Mutations in a minibinder against a bacterial MmcQ/YjbR family protein

Our target was an MmcQ/YjbR family DNA-binding protein from bacteria.

Target sequence: MQKKSLDKFLLSKPCSKKEFPFGEEITVFKVKNKMFALYWIEEGLIRINLKCDPNDALAYREIYSSVIEGYHMNKKYWNTIILDKSIDNKIIKEMINESYNLVVEKLTKKQKEEIKLNKC

Starting binder sequence: NLLKKAEKEFKKILKKSKSGVKFISSELDLKKGKASFLFKGKDGKEVEIEFLINPRVTEKSLLALFLLAFRRAQRKSGEKPDEN

In silico complex, binder last:
């Protein structure tokens, strides 16, 4: 998946905001100030950190060689995915949706209601 | 075959689960790199889960696919997947 298409999809999530809290080399996406994705380019490939159900995280690492333990993140809840074209774009989008939903599920009831009303 | 072996191990795990989701069938198309799984939710509705996978297939990776498919079926049927 190319950077332009990845940014578009990440920004399409409700109340998604693109930020650079660690400098321009790392692109972070948050919902209600909670990170649900971040990516950087390494050796010409996008690497993205996504939050994941711990059991799904282990399964993804077993199924896909390009899915590894989350770099600089809690390895129980985060994976790093190398966008080397070995994983279909549909599956990458599903992983992004799962990460976004897990982050939103942990928000307060007020914050969840604000997201539904487009009050970011 | 590898699919049958993984299915057998998955069914052992499923018997220990408290889930109301039932497993119906699985299919693996190695030429297309597709794995599909059919479940029945607590409401009696069928839930189909499909993965596009690379051609690298092992019994372990197939079991991981079964477990991932099962947790997705649980979410779609309104059930919270097992945390541990």

All structures, and every judgment of whether binding rose, fell or held, were computed rather than measured.

With the starting design as the parent, the first variant carried R71M. Once this mutation was introduced, the binder was predicted to become far weaker. R71, on the binder's second helix, had formed salt bridges with target D53 and D56 and rested against target N55. Methionine kept much of the length but none of the charge, and the model could no longer place the binder reliably.

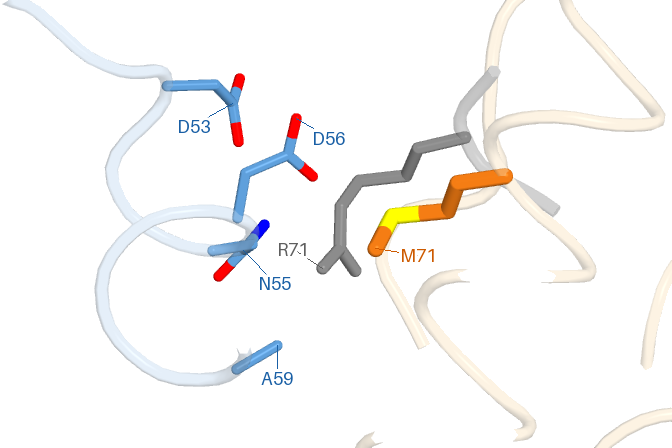
Close-up of R71M, with the old side chain in gray, the new one in orange, and target D53, N55, D56 and A59 in blue. Dashes in these pictures mark polar contacts in a single prediction; some don't hold up in repeat predictions, and the text doesn't count them.

The R56K variant was predicted to be about as good a binder as the parent. Neither arginine nor lysine made a lasting target contact from this binder loop position, which probably explained the indifference. The parent stayed.

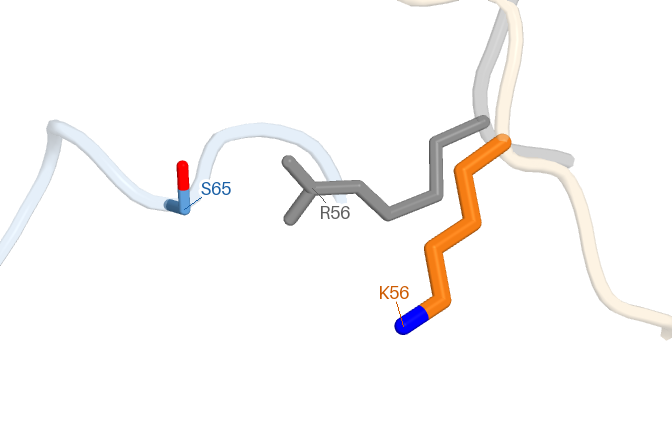
R56K beside target S65.

The R72N variant was expected to associate with the target far less readily than the parent. From the second helix, binder R72 had hydrogen-bonded to target Y60 and paired with target E94 and E98. Asparagine, short and neutral, presumably could not serve that acidic patch, and no dependable complex emerged.

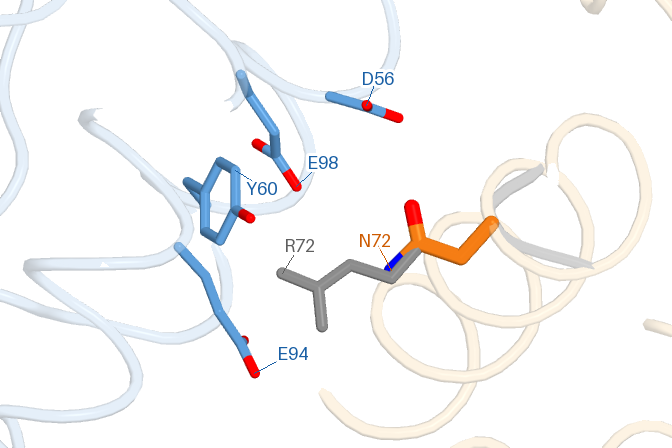
R72N laid onto the parent's pose, with target D56, Y60, E94 and E98.

For R72Y together with R75H, the model expected binding to fall steeply. Besides the contacts of binder R72, this put at stake a salt bridge from binder R75, one helical turn along, to target D56. Both new rings would be largely uncharged, and the binder's placement became uncertain, though the cost could not be divided between them.

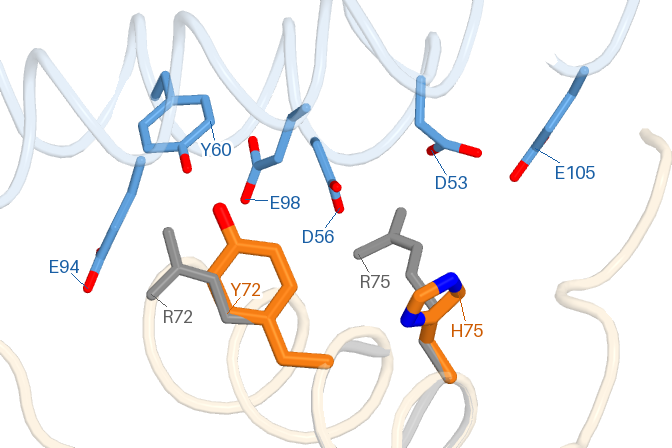
R72Y and R75H laid onto the parent's pose, with target D53, D56, Y60, E94, E98 and E105.

Once R71L was introduced, predicted binding became far weaker. Leucine could not replace the salt bridges to target D53 and D56, and the model settled on no convincing arrangement. As with methionine, a hydrophobic side chain seemed a poor partner for these aspartates.

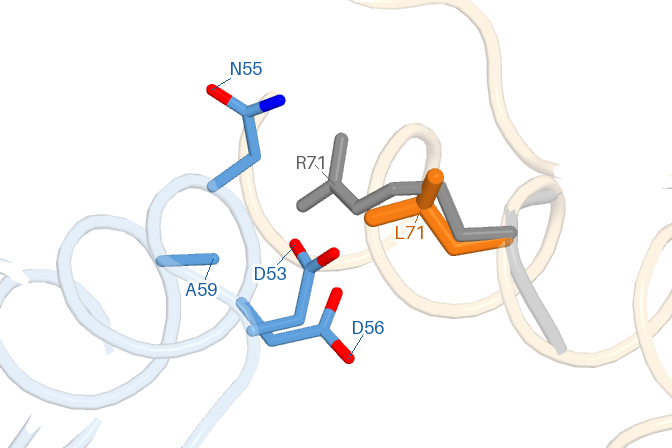
R71L laid onto the parent's pose, with target D53, N55, D56 and A59.

The L65F variant was computed to bind about as well as the parent. On the binder's second helix, leucine and phenylalanine both lay against target I63. The larger ring found no additional partner, and the mutation was not kept.

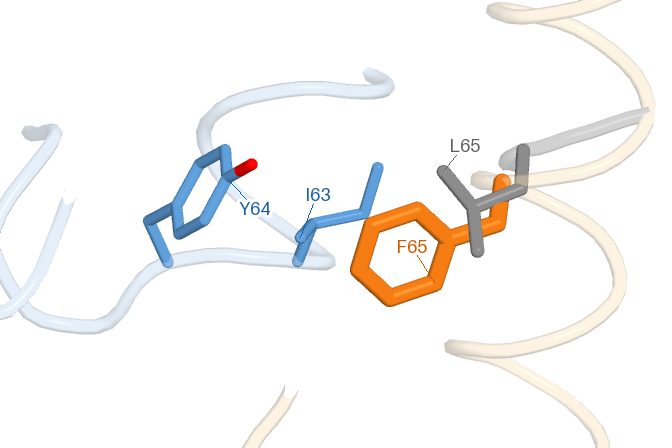
L65F beside target I63 and Y64.

The K60V variant was predicted to associate much less readily than the parent. Binder K60, early in the second helix, had lain along target E62 and formed a salt bridge with it. Valine left the binder without a trustworthy position, perhaps because it removed the charge while also being a poorer helix former.

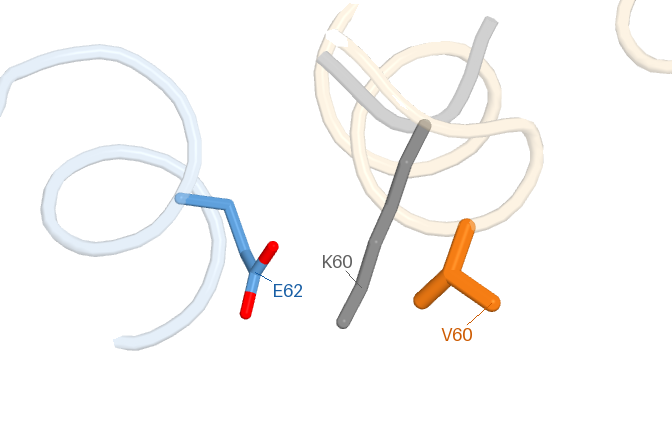
K60V beside target E62.

For L68E, the model expected a large fall in binding. Binder L68, in the middle of that helix, had nestled against target D56 and Y60. Glutamate would bring a negative charge to a packed site next to an aspartate, a likely reason why no clear binding mode was found.

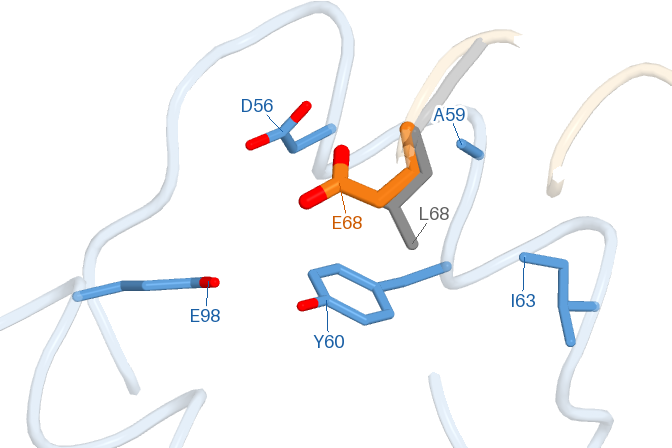
L68E laid onto the parent's pose, with target D56, A59, Y60, I63 and E98.

Once I53G and E83N were introduced together, the binder was predicted to become far tighter. Both sat in binder loops and made little contact themselves. I53 had grazed target Y64, and glycine grazed target Y64, S86 and I87, while position 83 only brushed target N55 before and after.

The gains appeared elsewhere. Binder L52 and N54 formed backbone-to-backbone hydrogen bonds with target D88 and S86, respectively, and binder R56 bonded to the backbone of target R61. Glycine may have let the loop settle closer, and asparagine may have eased repulsion near an acidic surface, but neither mutation was tried alone. This variant became the parent.

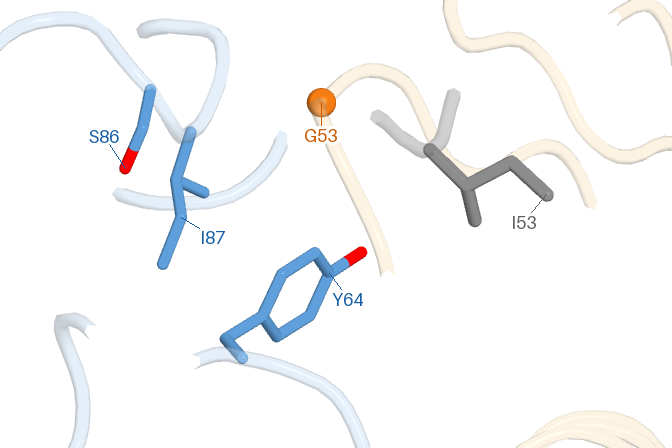
I53G beside target Y64, S86 and I87.

The variant with E50Q and L68H was modelled as a worse binder than this new parent. Binder E50, on the third strand, had formed a salt bridge with target K90, whereas glutamine only skimmed target K90 and I91. Histidine kept the leucine's packing, added target A59 and hydrogen-bonded to target Y60. Around it, binder S61 gained hydrogen bonds to target E62, but binder R72 lost its bond to target Y60 and binder A64 lost its contact with target A59. The gains apparently did not cover the losses, though neither mutation could be blamed alone.

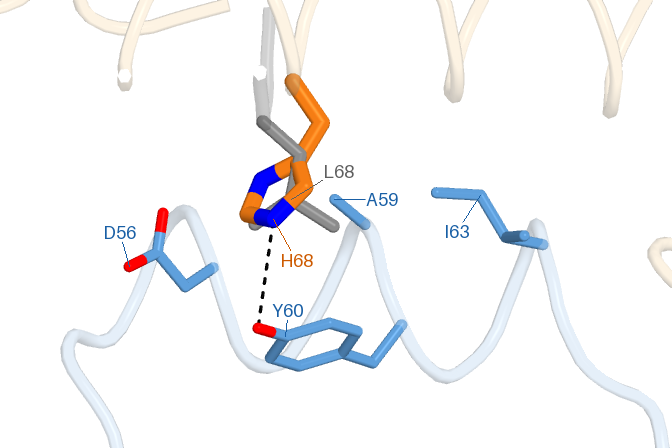
L68H among target D56, A59, Y60 and I63.

The R71Q variant was expected to associate far less readily than the parent. Here binder R71 had leaned on target N55, bonded to its backbone and paired with target D56. Glutamine made only glancing contact with these and with target D53. A polar replacement had now fared as poorly as the hydrophobic ones, suggesting a need for arginine's charge, its reach, or both.

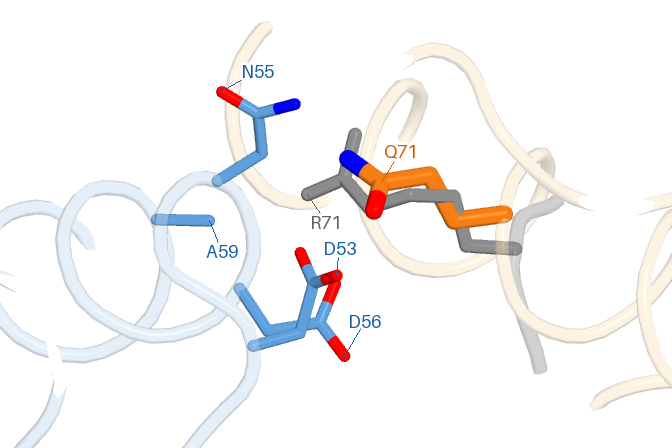
R71Q beside target D53, N55, D56 and A59.

For T58V, the model expected binding to drop sharply. Binder T58, in the loop before the second helix, had hardly met target E62, yet the variant could not be placed with any certainty. The contacts did not explain this. Since valine has much the same shape but no hydroxyl, one possibility was that the hydroxyl steadied the start of the helix.

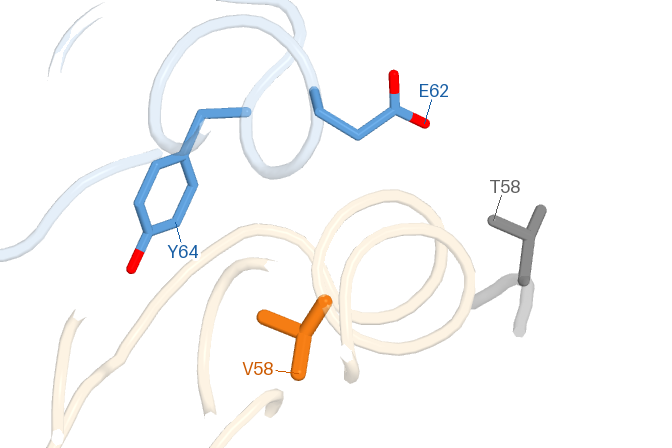
T58V laid onto the parent's pose, with target E62 and Y64.

Once K60Y and L68A were introduced, the binder was computed to be far weaker. Tyrosine could not form lysine's salt bridge with target E62, and alanine was probably too small to fill leucine's place against target D56, Y60 and I63. No reliable complex resulted, and either mutation, or both, could have been responsible.

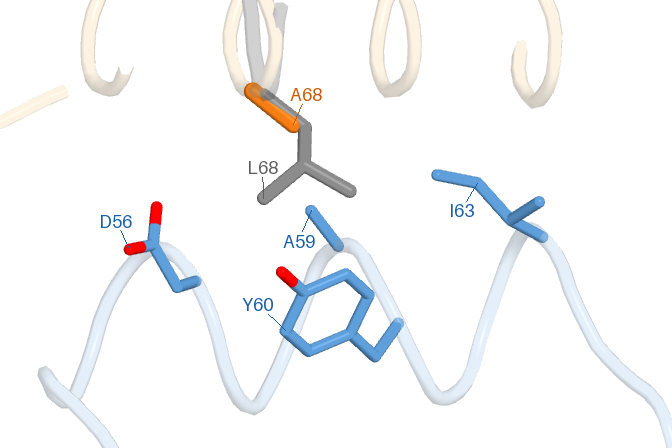
L68A among target D56, A59, Y60 and I63.

The K60G variant was predicted to be a worse binder than the parent. The packing and salt bridge with target E62 dwindled to a faint touch. The penalty was milder than valine's had been in the earlier parent, but both pointed to the value of that charge pair.

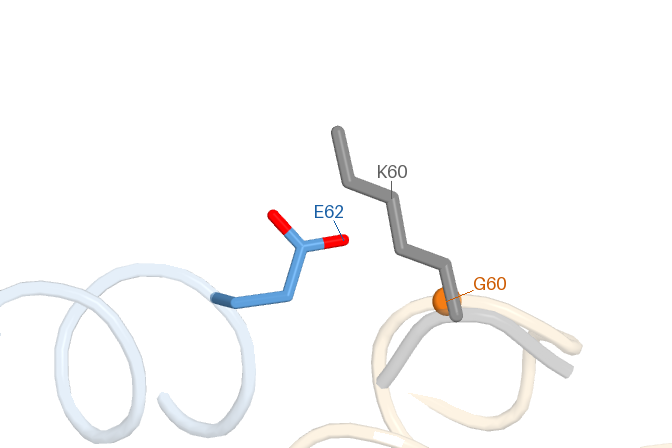
K60G beside target E62.

The R72K variant was predicted to associate more readily than the parent. Lysine kept the hydrogen bond to target Y60 and the salt bridge to target E98, while giving up the one to target E94. Unlike asparagine and tyrosine, it preserved the positive charge, which may be why it was tolerated, though the contacts did not explain why it surpassed arginine. R72K was carried forward.

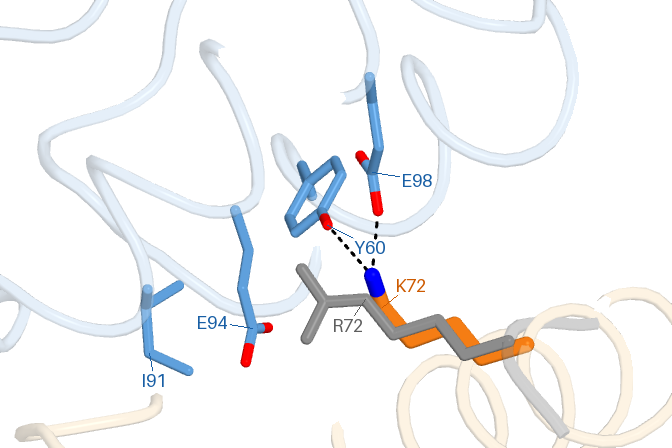
R72K beside target Y60, I91, E94 and E98.

For P55F, the model expected binding to rise. Proline in this binder loop had scarcely reached target I63 and Y64, whereas phenylalanine pressed against both, plausibly burying more hydrophobic surface. Nearby, binder L52 gained a hydrogen bond from its backbone to target Y64 and contact with target K90, and binder N54 settled against target S86. This variant became the parent.

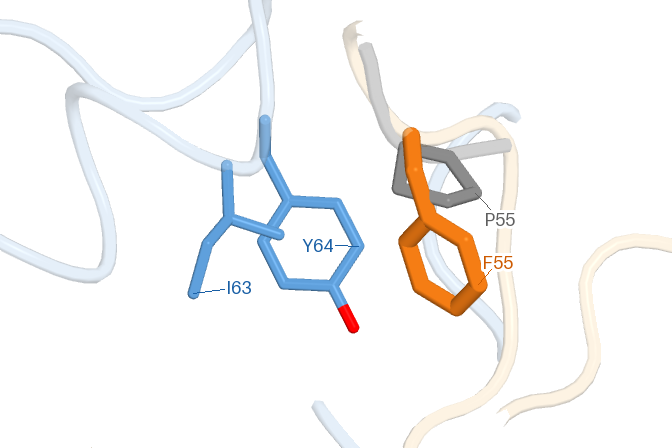
P55F beside target I63 and Y64.

Once R56K and D82E were introduced, predicted binding became neither appreciably tighter nor weaker. Binder R56 was by now well engaged, and lysine retained its hydrogen bond to the backbone of target R61, its backbone pairing with target I63, and its packing against target I63 and S65. A bond to the backbone of target E62 gave way to packing, and binder K60 lost its salt bridge to that residue. Binder loop position 82 only brushed target N55 either way. The parent was retained.

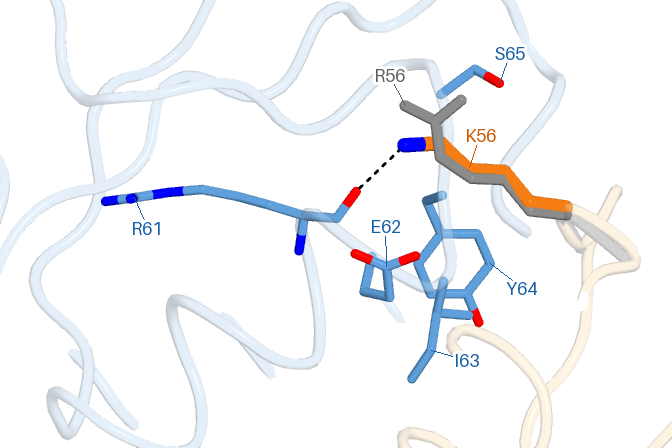
R56K beside target R61, E62, I63, Y64 and S65.

The best design overall therefore carried I53G, P55F, R72K and E83N. It was predicted to bind far better than the start, with a confidently modelled interface.

Its sequence: NLLKKAEKEFKKILKKSKSGVKFISSELDLKKGKASFLFKGKDGKEVEIEFLGNFRVTEKSLLALFLLAFRKAQRKSGEKPDNN

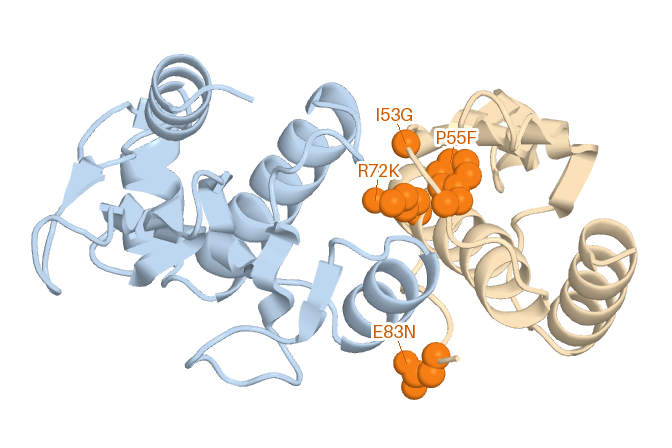
The whole final complex, with the target in pale blue, the binder in pale orange, and side chains that differ from the start as orange spheres.

So what did this target want from a binder? Above all, the predictions favored long, positive side chains along the binder's second helix, facing the target's acidic residues. Binder R71 and R75 served the patch around target D53 and D56. At binder position 72, lysine was preferred to arginine for meeting target Y60 and E98. Binder K60 faced target E62, although its salt bridge vanished once without a net penalty, so its packing or general charge may also have counted.

Between those charges, the predictions favored hydrophobic packing, with binder A64 and L68 against the target helix around A59 to I63, and either leucine or phenylalanine at binder position 65. In the preceding binder loop they favored phenylalanine at 55, against target I63 and Y64, and a backbone able to pair with target S86 and D88. That pairing arrived with binder G53 and N83 together, while binder position 56 accepted either arginine or lysine.

The predictions argued against neutral replacements at binder positions 60, 71 and 72, an acid at 68, and valine in place of T58. Histidine or alanine at 68, and removing the charge of binder E50 or R75, also looked unfavorable, but those mutations were only ever seen in combination.